# Side-chain swaps in a minibinder against pseudaminic acid cytidylyltransferase

The target is pseudaminic acid cytidylyltransferase from Pseudomonadota.

Target sequence: MSDSRSRCVAVIPARGGSKRIHKKSIRPFAGRPVIEYAIGCALSSDLFTQVIVSTDSPEIAEIATRAGAEVPFMRPSALADDHTTTAAVLEHALDALDARVHYDYACCIYPATPFTTPDDLRAGLALVADGGAASSFAVTGFAAPVGRAMERRPDGSLAMVWPEHRDTRSQDLPETFHDAGQFYWVPVADFLDAPALLTDRSRGVVFERWRAHDIDTEEDWMRAEAIYQTMKQGAV

Starting binder sequence: GMEKMAEILIKLLKDLFAEAQELFGQHGVDADEHKSIIIEEIVEVFDKYKKDKSLSDDELIEKVKEEMRERLKEILKKAQ

Co-folded model of the target and the binder:
Amino acid sequence: MSDSRSRCVAVIPARGGSKRIHKKSIRPFAGRPVIEYAIGCALSSDLFTQVIVSTDSPEIAEIATRAGAEVPFMRPSALADDHTTTAAVLEHALDALDARVHYDYACCIYPATPFTTPDDLRAGLALVADGGAASSFAVTGFAAPVGRAMERRPDGSLAMVWPEHRDTRSQDLPETFHDAGQFYWVPVADFLDAPALLTDRSRGVVFERWRAHDIDTEEDWMRAEAIYQTMKQGAV
Amino acid sequence: GMEKMAEILIKLLKDLFAEAQELFGQHGVDADEHKSIIIEEIVEVFDKYKKDKSLSDDELIEKVKEEMRERLKEILKKAQ
């Protein structure tokens, strides 16, 4: 059984220079640096031969190592600015690991993802390994039907983005999702041949909206901590 | 501040989920099967009322609970 298992690597991108939330990746979440939850989830999943953190920060590297991840390289400063894509960071990490030789699949896991579980990671792997997807990633729905979205024209008037849905019943609208900002699975060889996290052959792992916080603001952080603490105590 | 708002939201989540368990249980419905929508509604209502700076902490809690009791009845009705 274990000798036929796919070889997987987890890559957690965590740069030191976050502007929106100061030191976001290591900011305490419910009493522990938030990156420890992503590292712990990856380690406890038993999916990965190696769990690594890609960082330009010695402070983040130290925390990651104490939590049980590896930091086999320091991220170049050219790949640590505000314009560097997740795909570029993942490509660099996989090249540095000689991952085409050593791994079948890679999972990029964002550092501030305390609601992602080992089962979520397993579901994502199954979509690429068993289902043939070019990638898989966490998605979630919208609170309101996106098919009825309106835009404001320069003259101040409103217009539907999709006028063809003017009279469409809510149950007849296309089901819509957005990236939940949690993780991305890719087949290593295919990704290195053509780096992309979203393609027309991508598939989603659907998260409940309350679990799918992309934690970007102080208010997001407060809400996420409240939910986490309540669930940790078994009250919800 | 923000720490106080977190304490209030924790209290609301605990109190209102306990109320949902009691109400739904009286009708043979498992509130845990509806946890996702219940949590989402509580957070939505909390965010609405916390914008009203004229509310004391106790008034905020009571406003959220009052509205959520009606929303819990609606969730229950759809679950049946």

All structures and outcomes here are computed, so each verdict reflects a modelled interface and not a measured affinity.

## The binding faces of helices 1 and 2

The first mutant, with glutamate in place of the binder's Asp47, is disfavored by the calculation. Asp47, on helix 2, forms a salt bridge with the target's Arg223 while lying near its like-charged Glu219. Glutamate keeps the charge and adds length, but the mutant has no reliable docked position, so its contacts cannot explain the result. The starting sequence remains the working design.

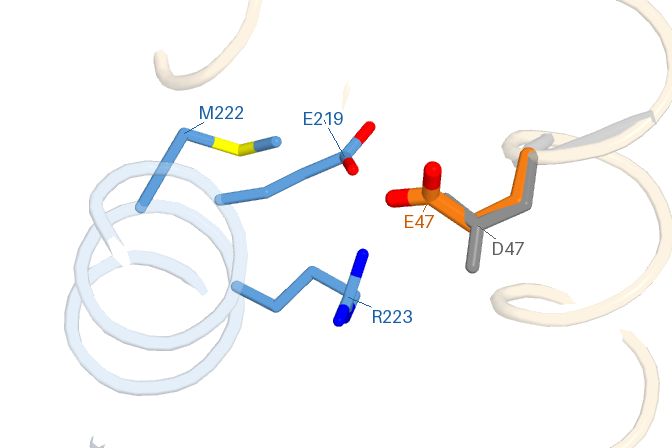
Glutamate (orange) in place of Asp47 (gray), overlaid on the earlier pose beside target Glu219, Met222 and Arg223 (blue). Throughout, dashed lines are the polar contacts of just the one model drawn; the discussion ignores those that don't recur across predictions.

Glutamate in place of Lys14, on binder helix 1, is predicted to be deleterious. The lysine hydrogen-bonds to the target's Gln233 and rests against its Ala235. The mutant's placement is uncertain, but a shorter, acidic side chain would be unlikely to reproduce these contacts.

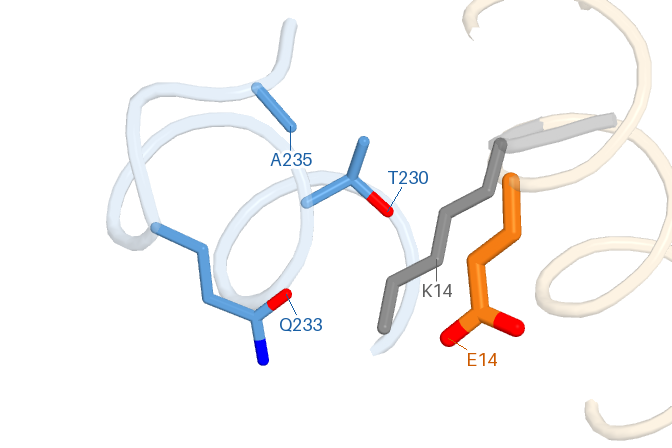
Glutamate in place of Lys14, near target Thr230, Gln233 and Ala235.

The calculation disfavors phenylalanine in place of the binder's Ile10. Isoleucine sits against the target's Ala226, where the helices may be too close for an aromatic ring, although no dependable model of the mutant confirms this.

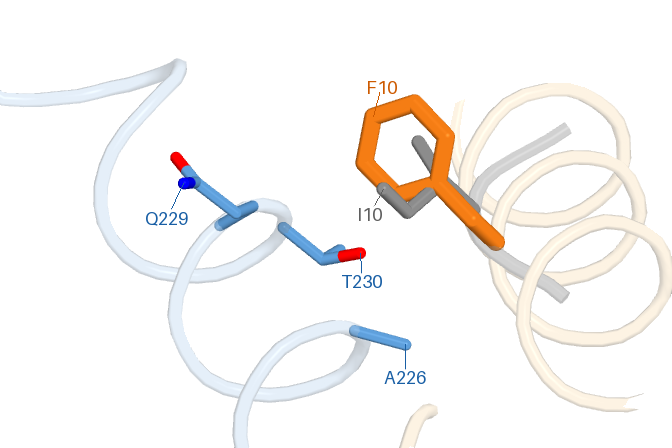
Phenylalanine in place of Ile10, near target Ala226, Gln229 and Thr230.

Phenylalanine in place of Ile39, on binder helix 2, is predicted to be severely damaging. Isoleucine nestles among the target's Trp210, Ile227 and Val236, and the mutant cannot be docked with confidence. Since both side chains are hydrophobic, size or shape is the likely difficulty.

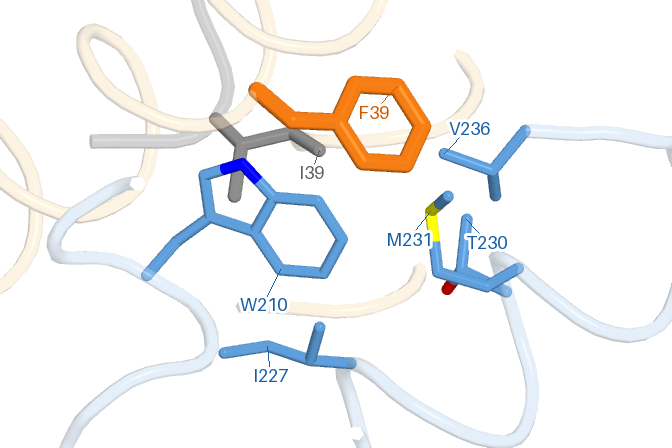
Phenylalanine in place of Ile39, among target Trp210, Ile227, Thr230, Met231 and Val236.

Serine in place of the binder's Lys14 is disfavored, again without a trustworthy pose. Serine is uncharged, so added negative charge cannot be the whole explanation at this position. Both serine and glutamate may lack the reach to meet the target's Gln233 as lysine does.

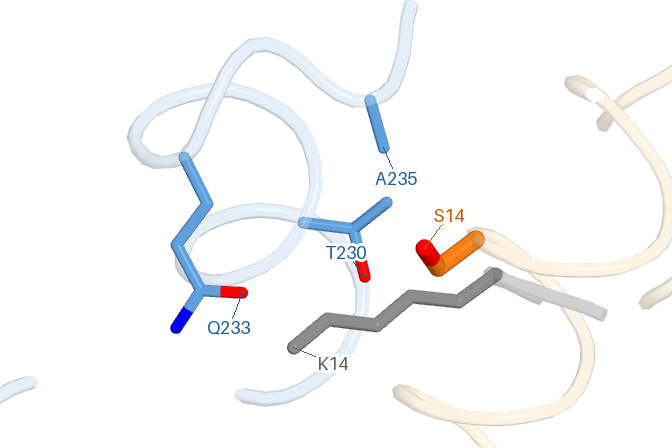
Serine in place of Lys14, near target Thr230, Gln233 and Ala235.

A mutant combining arginine in place of Lys14, tyrosine in place of Lys35 and serine in place of Asp47 is predicted to be deleterious. It alters the binder residues that meet the target's Gln233, Val236 and Arg223, respectively. Serine cannot form a salt bridge, but with the docking unresolved, no single swap can be blamed.

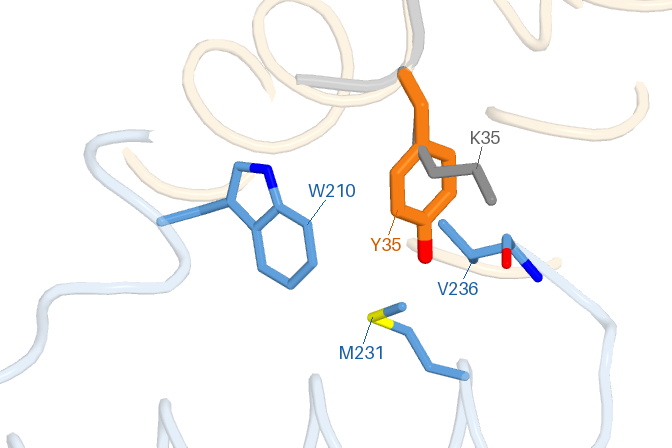
Tyrosine in place of Lys35, overlaid on the earlier pose near target Trp210, Met231 and Val236.

Placing lysine in place of the binder's Leu9, asparagine in place of Lys35 and leucine in place of Lys50 is strongly disfavored. Leu9 lies against the target's Arg223 and Ala226, Lys35 touches its Val236, and Lys50 pairs with its Glu219. A new positive charge beside Arg223 and a lost salt bridge are plausible costs, though neither is isolated and the pose is uncertain. The working design is still the starting sequence.

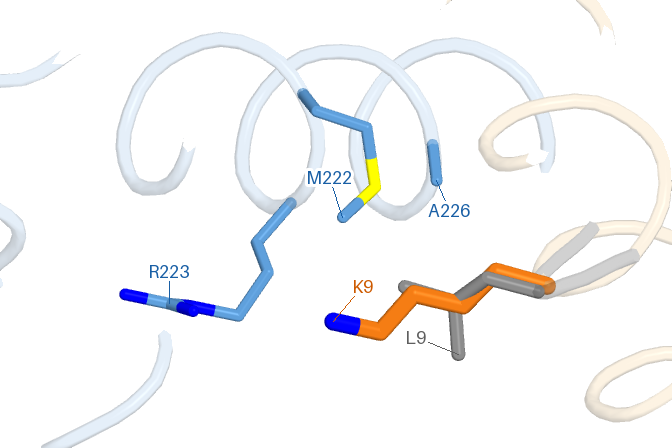
Lysine in place of Leu9, overlaid on the earlier pose near target Met222, Arg223 and Ala226.

## The amino-terminal end of helix 1

Lysine in place of the binder's Ala6 is predicted to be highly advantageous. Alanine touches only the target's Met222, whereas lysine lies along Met222, Glu225 and Ala226 and forms a salt bridge with Glu225. Its hydrocarbon stem and charged tip appear to suit this partly nonpolar, partly acidic surface, outweighing the loss of a hydrogen bond from binder Ser36 to target Trp210. This mutant becomes the working design.

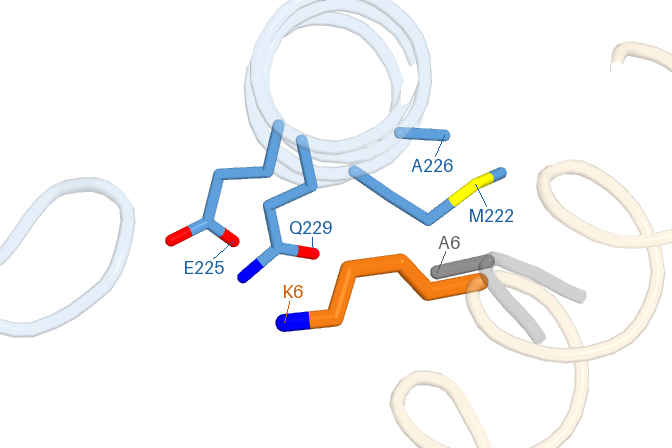
Lysine in place of Ala6, beside target Met222, Glu225, Ala226 and Gln229.

Glutamate in place of the binder's Met2 is predicted to be neutral. Methionine rests on the target's Glu218, Glu219 and Met222, which glutamate only grazes. That packing seems to contribute little, and the swap is not retained.

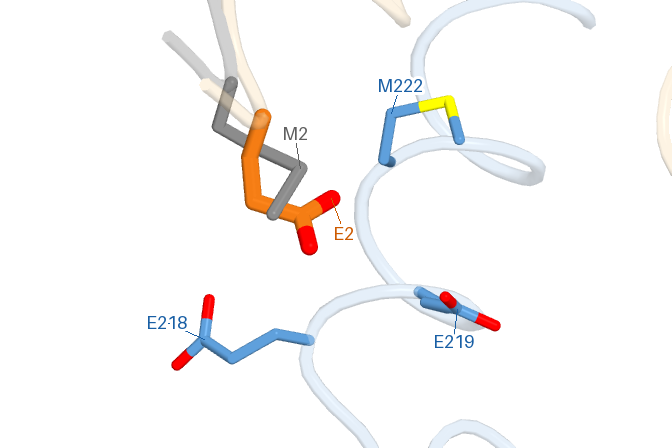
Glutamate in place of Met2, near target Glu218, Glu219 and Met222.

## The surface around the target's Val236

The calculation favors histidine in place of the binder's Lys35. In the working design, lysine contacts the target's Met231 and Val236 and hydrogen-bonds to the Val236 backbone. Histidine keeps only the packing against Val236, but binder Ser36 regains its hydrogen bond to target Trp210. The benefit may therefore be indirect, and His35 is carried forward.

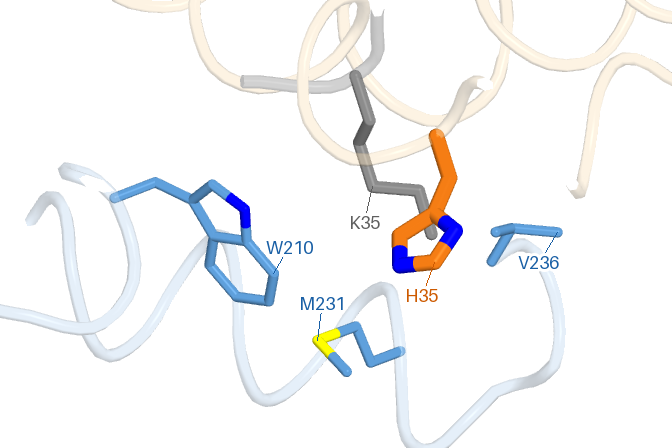
Histidine in place of Lys35, near target Trp210, Met231 and Val236.

Leucine in place of the binder's new His35 is predicted to be tolerated, with no clear gain. Both side chains lean on the target's Val236, suggesting that this contact does not need histidine's polar ring. The working design keeps histidine.

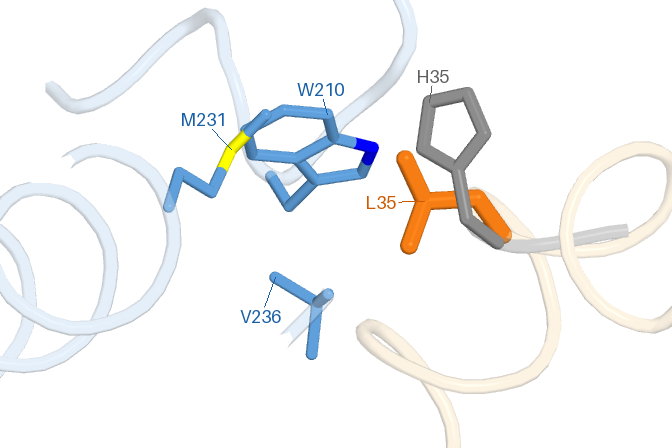
Leucine in place of His35, near target Trp210, Met231 and Val236.

With leucine in place of the binder's Phe17, the predicted effect is neutral. The helix 1 ring contacts the target's Val236, while the smaller leucine just brushes its Thr230. Elsewhere, binder Glu40 gains packing against target Arg209, perhaps compensating. The swap is not adopted here.

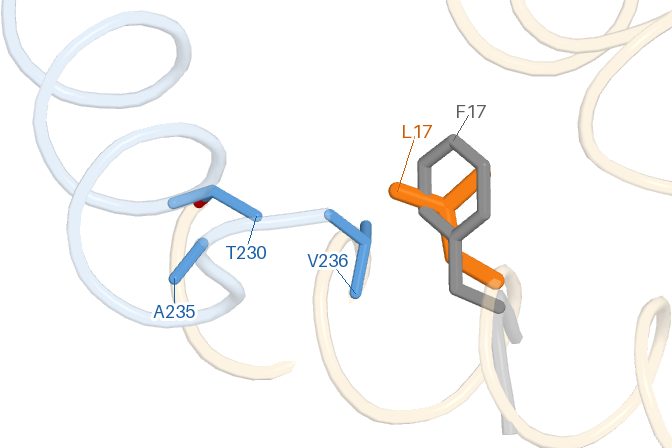
Leucine in place of Phe17, near target Thr230, Ala235 and Val236.

## Helix 3 and the margins of the interface

Alanine in place of Met68, on binder helix 3, is predicted to be damaging. Neither residue makes lasting contact with the target, yet the interface shifts. Binder Leu13 leaves target Ala226, while binder Ile39 gains contact with Val236 and binder Val43 with Arg223 and Ile227. Methionine may help hold the binding helices in position.

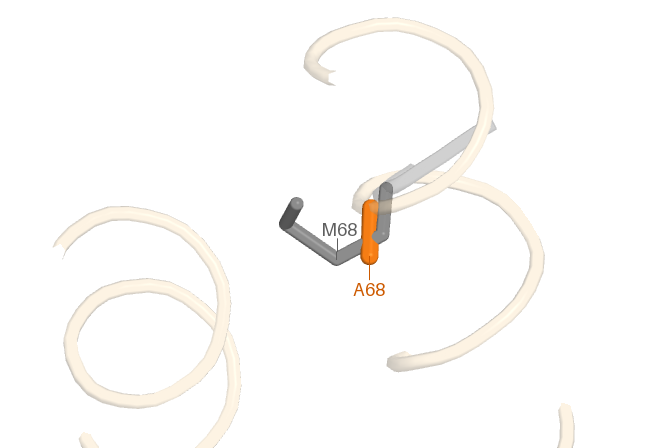
Alanine in place of Met68, with no target residue close enough to be drawn.

Together, serine in place of the binder's Gly1, lysine in place of Gln21 and glutamate in place of Asp47 are predicted to be neutral. Position 1 stays clear of the target, and Lys21 only skims its Gly234. Glu47 preserves the salt bridge to target Arg223, which binder Val43 now also touches. Glutamate can thus make the pairing, though its own effect is not separable. None of these swaps is kept.

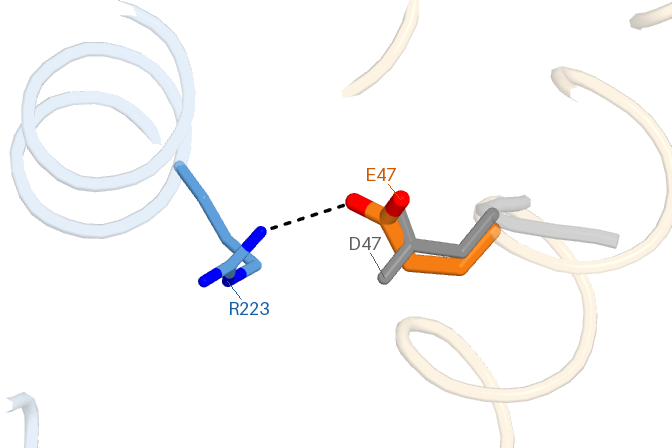
Glutamate in place of Asp47, beside target Arg223.

A helix 2 mutant with asparagine in place of Asp32, leucine in place of His35 and aspartate in place of Ile37 is predicted to be beneficial. Binder position 32 remains at the fringe of target Val236, but Leu35 now reaches the target's Trp210 and Met231 as well as Val236. Asp37 forms a salt bridge with target Arg209, where isoleucine had no persistent contact.

Binder Ser36 also moves from target Glu208 onto Arg209 and hydrogen-bonds to the backbone of Arg209 and Trp210, while binder Met2 loses target Glu218 and Glu219. Leucine alone was neutral, so the gain probably requires at least one accompanying swap. All three enter the working design.

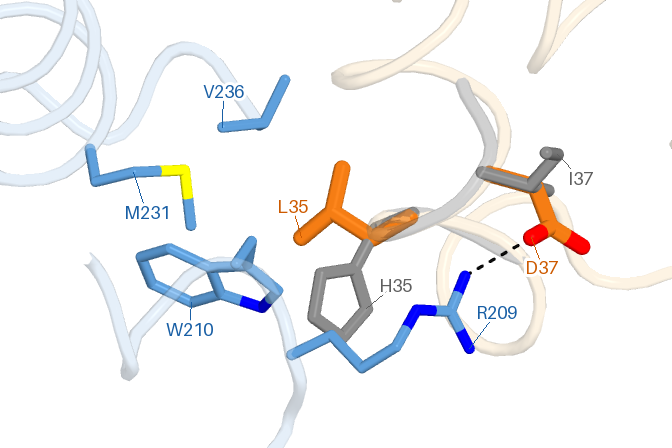
Leucine in place of His35 and aspartate in place of Ile37, with the old binder overlaid on the new pose beside target Arg209, Trp210, Met231 and Val236.

The calculation disfavors the combination of threonine in place of the binder's Ile10, tryptophan in place of Phe17 and histidine in place of Lys50. Threonine largely gives up isoleucine's packing against target Ala226 and Gln229. His50 no longer lies near the like-charged target Arg223, but finds no partner. Trp17 keeps contact with target Val236 and adds packing and a backbone hydrogen bond at Ala235. Looser packing at position 10 could be responsible, but the swaps cannot be disentangled.

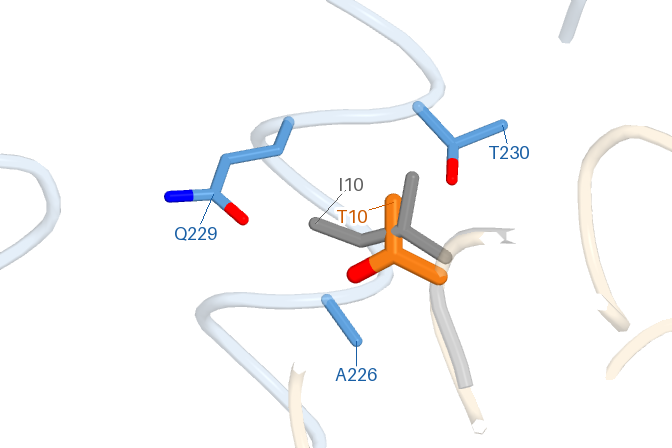
Threonine in place of Ile10, near target Ala226, Gln229 and Thr230.

Glutamate in place of the binder's Asp47, tested alone on this working design, is predicted to be deleterious. It keeps the bridge to target Arg223 and packs against that residue, but approaches the like-charged Glu219. Binder Met2 regains target Glu218, while binder Ser36 loses its packing on Arg209 and its backbone hydrogen bonds to Arg209 and Trp210. The longer side chain may displace helix 2, and aspartate stays.

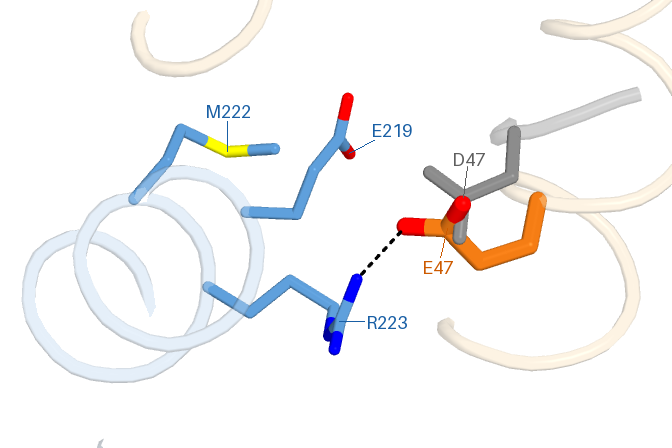
Glutamate in place of Asp47, beside target Glu219, Met222 and Arg223.

Leucine in place of the binder's Phe17 is favored by the calculation in this background. It trades the ring's contact with target Val236 for glancing contacts with Thr230 and Met231, which do not themselves explain the gain. Because the same swap was neutral earlier, its value seems to depend on the changes since made to helix 2. It is retained.

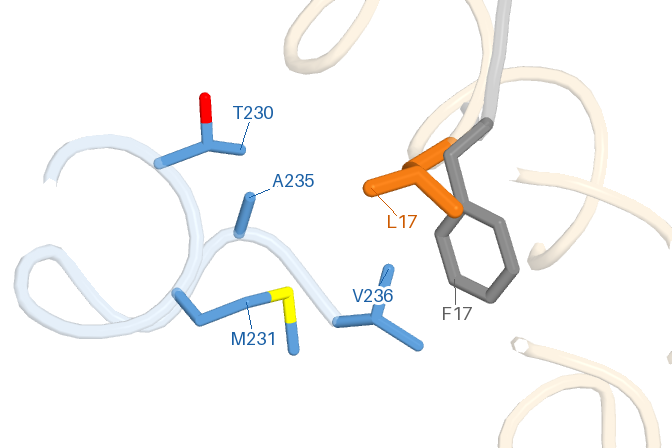
Leucine in place of Phe17, near target Thr230, Met231, Ala235 and Val236.

## The interface as a whole

This mutant is the best design overall, with a confidently modelled interface that the calculation strongly favors over the start. It carries Lys6, Leu17, Asn32, Leu35 and Asp37.

Final binder sequence: GMEKMKEILIKLLKDLLAEAQELFGQHGVDANEHLSDIIEEIVEVFDKYKKDKSLSDDELIEKVKEEMRERLKEILKKAQ

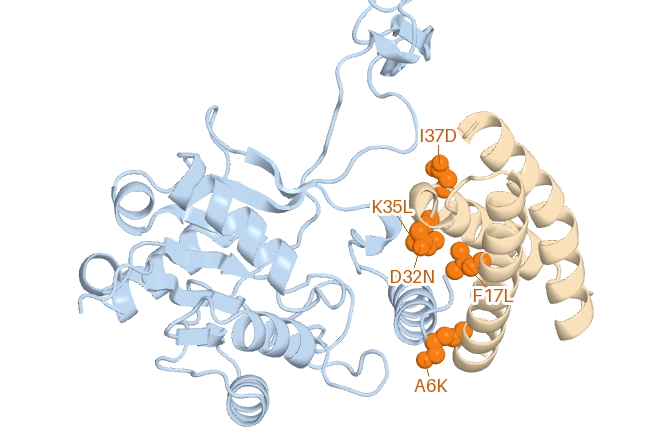
The final complex, with the target in pale blue, the binder in pale orange and side chains that differ from the start as orange spheres.

The predictions favor an aliphatic center, with binder Leu9, Ile10, Leu13 and Ile39 covering the target's Ala226, Ile227, Thr230 and Trp210. Leucine also suits binder positions 35 and 17, though its benefit depends on context.

Around this center, the favored side chains complement the target's polar groups. Lysine at binder position 6, the largest single gain, pairs with Glu225, while Lys14 reaches Gln233 and Lys50 meets Glu219. On helix 2, Asp37 and Glu40 engage the target's Arg209, Ser36 bonds to the adjacent backbone, and Asp47 pairs with Arg223.

The calculations argue against phenylalanine at binder positions 10 and 39, glutamate or serine at 14, lengthening Asp47 to glutamate, and trimming Met68 to alanine, even though that residue makes no sustained contact with the target.